The target is tRNA-specific adenosine deaminase, with this sequence: MSDVELDHEYWMRHALTLAKRAWDEREVPVGAVLVHNHRVIGEGWNRPIGRHDPTAHAEIMALRQGGLVLQNYRLLDTTLYVTLEPCVMCAGAMVHSRIGRVVFGARDAKTGAAGSLIDVLHHPGMNHRVEIIEGVLRDECATLLSDFFRMRRQEIKALKKADRAEGAGPAV

The starting binder is a nanobody, numbered sequentially along its chain: QVQLQESGGGLVQPGGSLRLSCAASGSLFSYYIMGWYRQPPGKQREWVATIFTEGDTAYADSVKGRFAISRDNAKNTVYLQMNDLKPEDTAVYYCNADYGRGESWGQGTQVTVSS

Predicted complex (target, then binder):
């Protein structure tokens, strides 16, 4: 089905736009969009540092908005688009909220809970099964993350070099 | 931190209309998820409407078809057009902005629907 695949790319590009918002805020650039009946009912971007909230992942923010919009913690027949494979926390939230489907871009080998590190979404003890579609705009999603971490490494090196060159200069 | 200022509240008869405005500080308004909430007398604050960053909108069932949220990014302003007002729409209406690293609430504007 090519029209459905084009719809997935359309929504994943929206999620990428939100991920770039997280980048601008110096957050790991992950974005998420929650869709119900072809309408956006939640948007999220990674913001745990800026919100001082360890649970403020893109997925969690999008799901919370979906709960507000649907006036229900059960988010039946929804699709969550996220640029990075969800971690254990977010996968658990997806099961609890009963979303129909998660569509993600890049895998997260270290913390991914949709098949990489662990499979929370399809664990046989779960009381709800979330359909998984992976790899939508995979290379764009992965490149955004690798570019961010490269930029952050270079930024940190430059800051440390400037501090050593200035010695114990005035604090600002 | 984004500061928000609502205006446009007042007394109106049932069936009437009002338009609320919320002016926001800051240069990144187009990135904000904007919303309207209301607190009826003696009740908890409840969600009314949201406008997302790309213009999609969502509404509480109680106001669908009667209220319309919109935004003007050039003026840093979000609006709530309220038509066919009913006594149960009486509340203090609050503007909300989600601007990434935080959220802000306005001080509220009173809407009273009474004959």
């Amino acid at each position: 089905m090519s029209d459905v695949e084009l719809d997935h790319e359309y929504w994943m590009r929206h999620a990428l736009t939100l991920a770039k918002r997280a980048w601008d805020e110096r957050e790991v650039p992950v974005g998420a969009v929650l869709v119900h009946n072809h309408r956006v009912i939640g948007e999220g971007w990674n913001r745990p540092i800026g919100r001082h909230d360890p649970t403020a992942h893109a997925e969690i923010m999008a799901l919370r908005q979906g709960g507000l919009v649907l006036q229900n913690y059960r988010l039946l027949d929804t699709t969550l688009y996220v640029t990075l494979e969800p971690c254990v926390m977010c996968a658990g939230a997806m099961v609890h909220s009963r979303i129909g489907r998660v569509v993600f871009g890049a895998r997260d080998a270290k913390t991914g809970a949709a098949g990489s590190l662990i499979d929370v979404l399809h664990h046989p003890g779960m009381n709800h099964r979330v359909e998984i579609i992976e790899g939508v705009l995979r290379d764009e999603c992965a490149t955004l993350l690798s570019d961010f971490f490269r930029m952050r490494r270079q930024e940190i090196k430059a800051l440390k070099k400037a501090d050593r060159a200035e010695g114990a200069g005035p604090a600002v | 931190q984004v500061q928000l200022q609502e205006s446009g509240g007042g007394l109106v008869q049932p069936g009437g209309s009002l338009r609320l405005s919320c002016a926001a500080s800051g240069s990144l308004f187009s990135y904000y998820i904007m919303g309207w909430y209301r607190q009826p007398p003696g009740k908890q604050r409840e969600w009314v409407a949201t406008i997302f960053t790309e213009g999609d909108t969502a509404y509480a069932d109680s106001v669908k078809g009667r209220f319309a949220i919109s935004r003007d990014n050039a003026k840093n302003t979000v609006y709530l057009q309220m038509n066919d007002l009913k006594p149960e729409d009486t509340a203090v209406y609050y503007c909300n902005a989600d601007y990434g690293r935080g959220e802000s609430w306005g001080q509220g504007t009173q809407v009273t629907v009474s004959s």

Every structure and every change in binding described here comes from computational prediction, not from measurement.

Our first trial is E103D, in the binder's CDR3, and predicted affinity is essentially unchanged. Glu103 only grazes the target's Arg51, and the shorter aspartate, with the same charge, does likewise. The starting design remains the parent sequence, the one on which the next mutation is made.

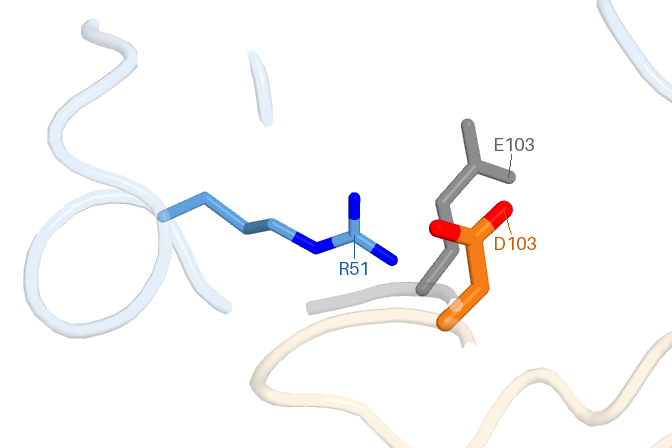
E103D beside target Arg51, with the old side chain in gray, the new one in orange and the target in blue. Each close-up shows one of several predicted models, with close polar atoms joined by dashes; some don't hold up in repeat predictions, and the text doesn't count them.

Next comes F52I, in CDR2, and predicted affinity falls sharply. Phe52 lies against a target strand, along Val40, Ile41, Gly42 and Glu43. With isoleucine, the binder cannot be placed with confidence, so we have no new contacts to read. Probably a flat ring covers this strand in a way that a branched side chain cannot, although both are hydrophobic. We keep Phe52.

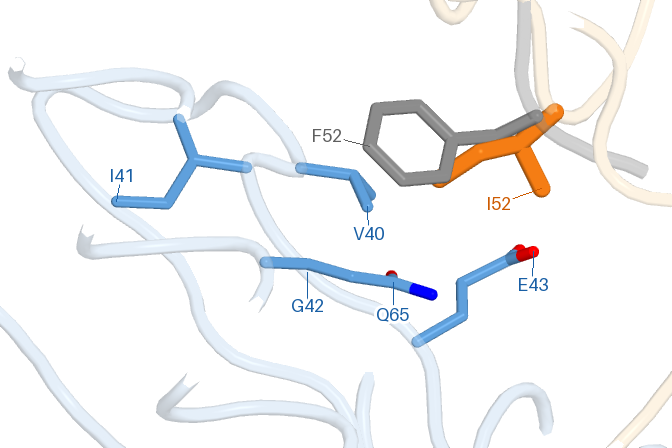
F52I, overlaid on the parent's pose, with target Val40, Ile41, Gly42 and Glu43.

In CDR1, I33V is expected to reduce affinity. Ile33 rests against the target's Trp45, while the valine variant has no reliable placement. Valine is just one carbon smaller, which suggests that the full reach of isoleucine matters here, and Ile33 stays.

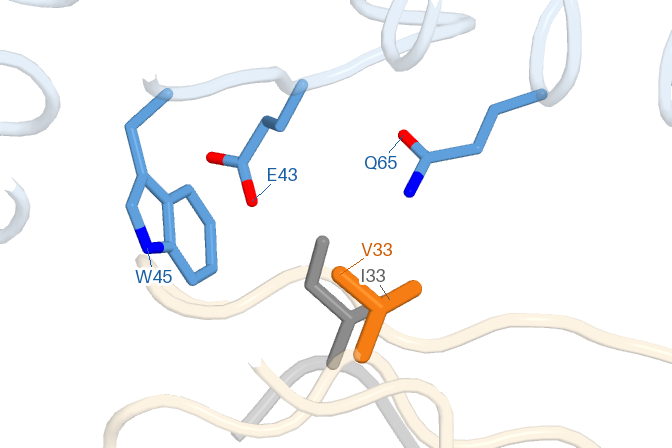
I33V with target Glu43, Trp45 and Gln65.

One position back, Y32I makes predicted binding much weaker. Tyr32 only brushes the target's Arg21, yet the variant's binding mode is uncertain. The contacts do not explain so large a loss; perhaps the aromatic ring supports the shape of CDR1 itself.

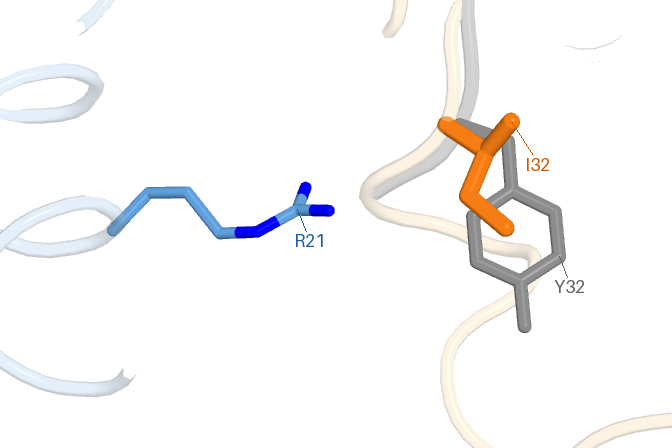
Y32I, overlaid on the parent's pose, near target Arg21.

Still working from the starting design, we try D56I+G102S, and predicted affinity is lower. In the parent sequence, Asp56 of CDR2 sits against target Val40, and Gly102 of CDR3 has only a glancing contact with target Arg51. The variant gives no dependable complex, and we cannot say which mutation is responsible.

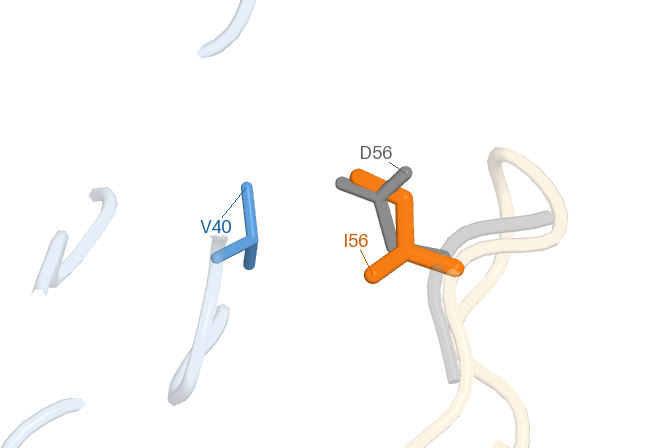
D56I beside target Val40.

The following trial combines F52G+D56R, both in CDR2, and is predicted to be very harmful. Glycine removes the ring that covers the target strand, while arginine puts a long, positive side chain where aspartate met target Val40. No trustworthy pose emerges. Losing the ring would fit what we saw with F52I, but the arginine may contribute too.

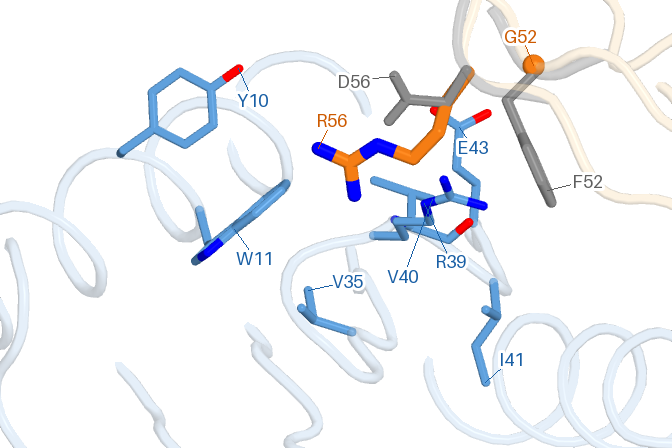
F52G+D56R, overlaid on the parent's pose, with target residues including Arg39, Val40, Ile41 and Glu43.

Back in CDR1, we try I33W, and predicted affinity falls a long way. Where isoleucine fitted against target Trp45, the bulky indole leaves the docking unresolved. Since a smaller and a larger residue both do worse, this site seems to select for size and shape. The parent sequence is still the starting design.

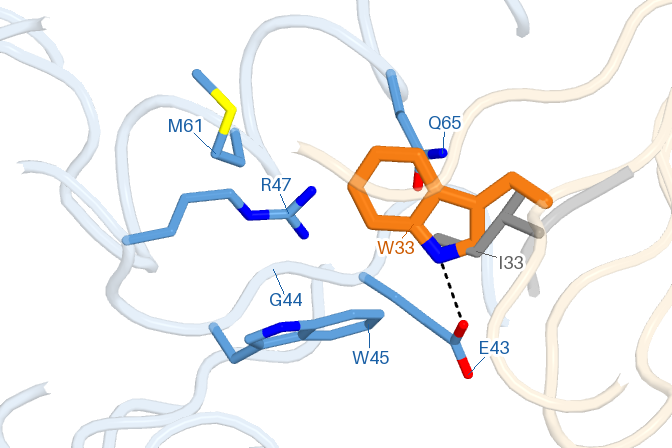
I33W among target Glu43, Trp45, Arg47, Met61 and Gln65.

Now take D56N: predicted binding is much stronger. Asp56 simply leans on target Val40, whereas Asn56 forms hydrogen bonds with the target's Arg39 and the backbone of Val40. Asparagine is nearly the same size, but it is neutral and its amide can donate a hydrogen bond, which plausibly suits a strand's exposed backbone. This variant becomes the parent sequence.

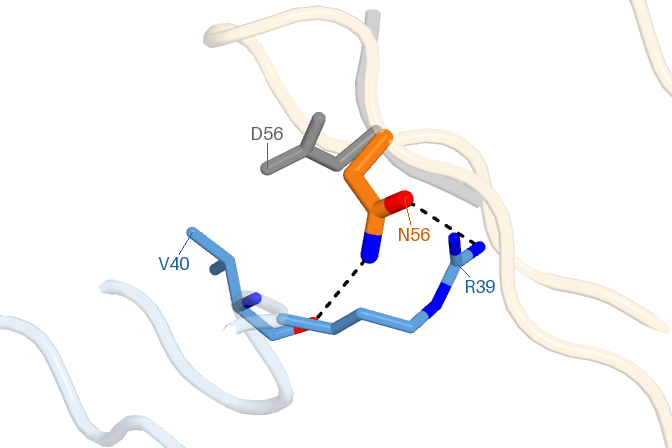
D56N with target Arg39 and Val40.

At the same position, N56K is expected to reduce affinity greatly. The amide that bonded to target Arg39 and Val40 is gone, and the binder's position becomes uncertain. Lysine may be too long, and it would bring positive charge near that arginine. Asn56 is retained.

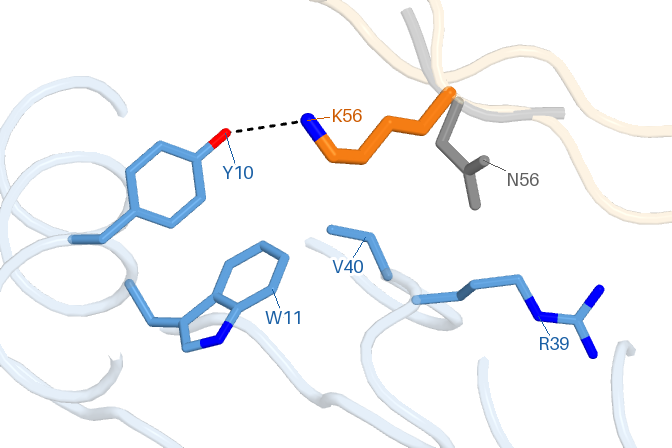
N56K with target Tyr10, Trp11, Arg39 and Val40.

With E54Q, also in CDR2, predicted affinity rises. Both residues lie against His14 on a target helix. The backbone hydrogen bond from position 54 to target Glu43 disappears, as does one from binder Thr57 to target Arg39, while binder Tyr31 gains a hydrogen bond to target Asp24. One reasonable reading is that removing a negative charge near Glu43 relieves repulsion. Gln54 joins the parent sequence.

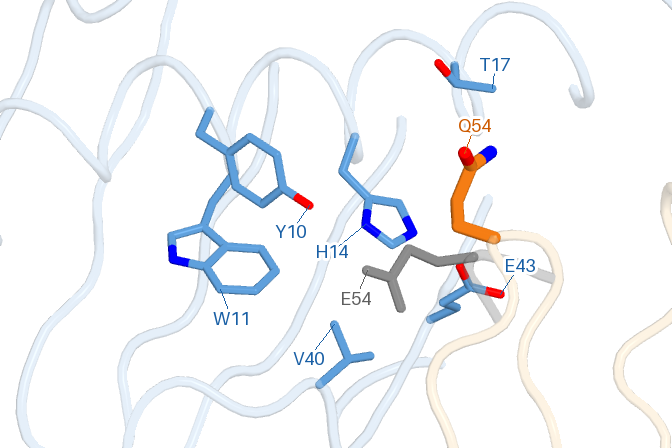
E54Q with target residues including His14, Thr17, Val40 and Glu43.

The next trial, Y31D+Q54H, gives weaker predicted binding. Asp31 keeps the tyrosine's packing and backbone hydrogen bond with target Arg21, but loses the bond to target Asp24. His54 stays against target His14 and adds hydrogen bonds to it and to Glu43, and binder Thr57 regains its bond to target Arg39. So added hydrogen bonds do not guarantee a better design. Placing a carboxylate near Asp24 may be the cost, but the mutations are not tested separately, and neither is kept.

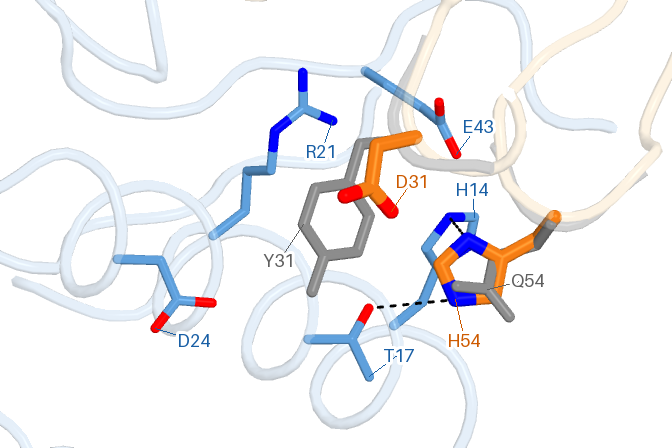
Y31D+Q54H with target His14, Thr17, Arg21, Asp24 and Glu43.

N56D restores the original aspartate, and predicted affinity falls. In the current parent sequence, Asn56 is modelled as merely resting on target Val40, without its earlier hydrogen bonds, and Asp56 does the same. The contacts therefore do not explain the difference. Still, asparagine is favored in both backgrounds, so its neutrality may matter more than any particular bond, and we keep it.

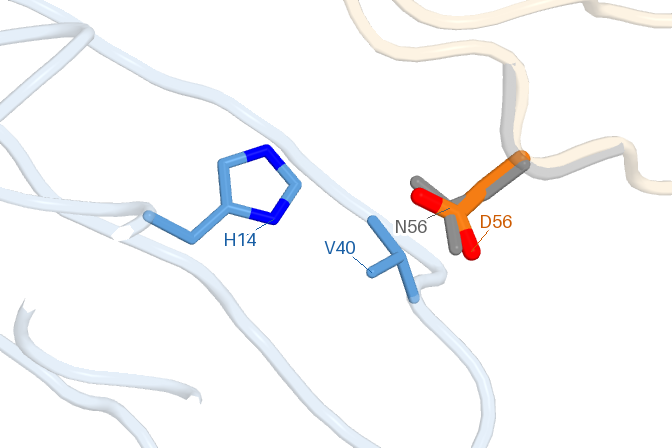
N56D with target His14 and Val40.

Y32W+G100S changes CDR1 and CDR3 together, and is expected to enhance affinity. Gly100 uses its backbone to hydrogen-bond with target Arg47 and Arg51; Ser100 keeps the Arg51 bond, gives up the one to Arg47 and adds one to target Trp45. Trp32 makes no consistent contact with the target, where tyrosine skimmed Arg21.

Nearby, the backbone hydrogen bond to target Arg21 passes from binder Tyr31 to Ser30, Tyr31 settles against target Asp24, and binder Ile33 reaches target Glu43. The serine hydroxyl may help directly and the tryptophan may adjust its loop, but we cannot divide the credit. Both enter the parent sequence.

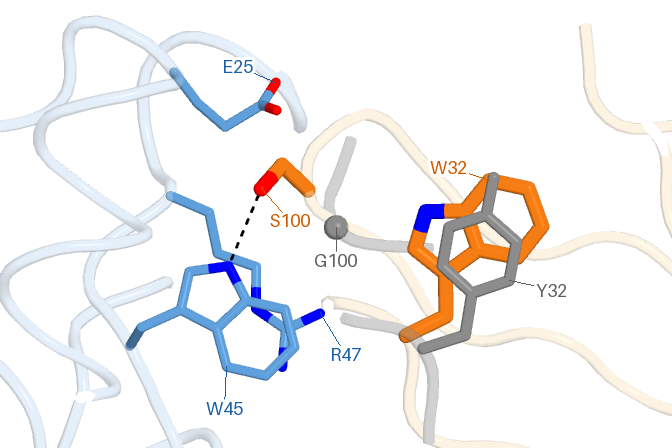
Y32W+G100S with target Glu25, Trp45 and Arg47.

For Y31I, in CDR1, predicted affinity is lower. Tyr31 lies against target Arg21 and Asp24 and hydrogen-bonds to the latter. Ile31 holds no lasting contact, and binder Ser30 loses its bond to Arg21 as well. Isoleucine apparently lacks the reach and the hydroxyl needed to engage this helix, so Tyr31 stays.

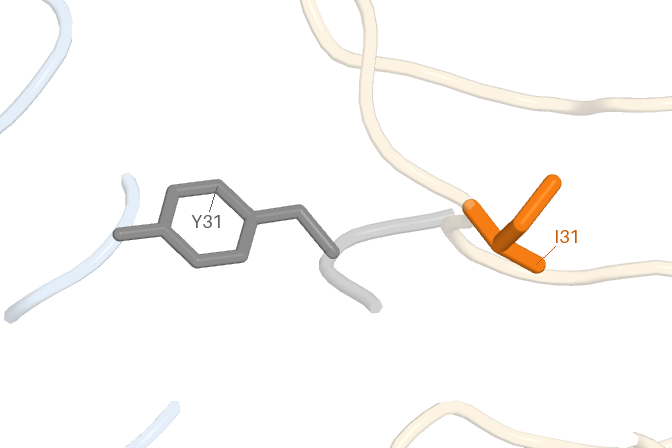
Y31I, with the parent binder overlaid on the variant's pose and no target residue drawn.

In CDR3, D98H is predicted to be very harmful. Asp98 forms salt bridges with the target's Arg47 and Arg51 and a hydrogen bond with its Gln65. The histidine variant cannot be docked reliably. A bulkier, mostly neutral ring is probably a poor substitute for a carboxylate beside these arginines, and the mutation is dropped.

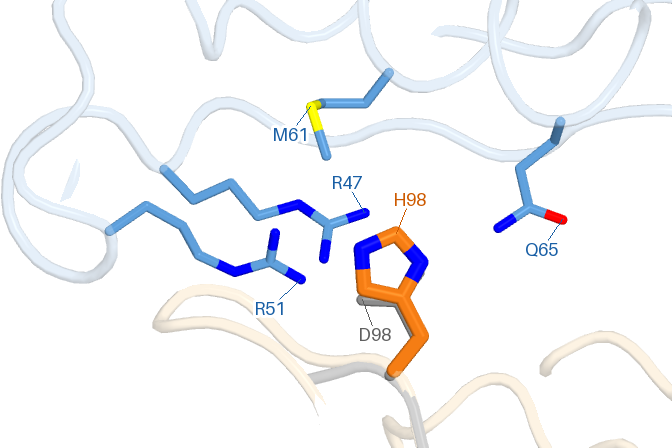
D98H, overlaid on the parent's pose, with target Arg47, Arg51, Met61 and Gln65.

The best design overall carries Y32W+E54Q+D56N+G100S. Its predicted binding is much stronger than that of the starting nanobody, and its interface is modelled with confidence.

Here is its sequence: QVQLQESGGGLVQPGGSLRLSCAASGSLFSYWIMGWYRQPPGKQREWVATIFTQGNTAYADSVKGRFAISRDNAKNTVYLQMNDLKPEDTAVYYCNADYSRGESWGQGTQVTVSS

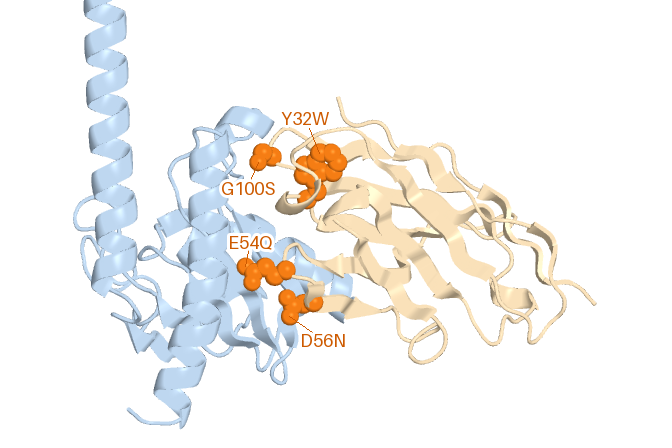
The final complex, with the target in pale blue, the binder in pale orange and the side chains of Y32W+E54Q+D56N+G100S as orange spheres.

So what does this target want from a binder? The predictions favor an aromatic ring at binder position 52, over the target strand from Val40 to Glu43, and a hydrophobic side chain of isoleucine's size at 33, against target Trp45. They favor aspartate at 98, facing target Arg47 and Arg51, and tyrosine at 31, reaching target Arg21 and Asp24. Binder Trp47 and Ala58 cover the target patch at Leu68 and Val69, and binder Thr53 bonds to target Arg21 and Glu43, although no trial tests these positions.

Around that core, the predictions prefer neutral amides to acids at binder positions 54 and 56, and they favor tryptophan at 32 together with serine at 100. They argue against replacing the aromatics at 31, 32 or 52 with isoleucine, shrinking or enlarging Ile33, putting a long, positive side chain at 56, or giving up the negative charge at 98.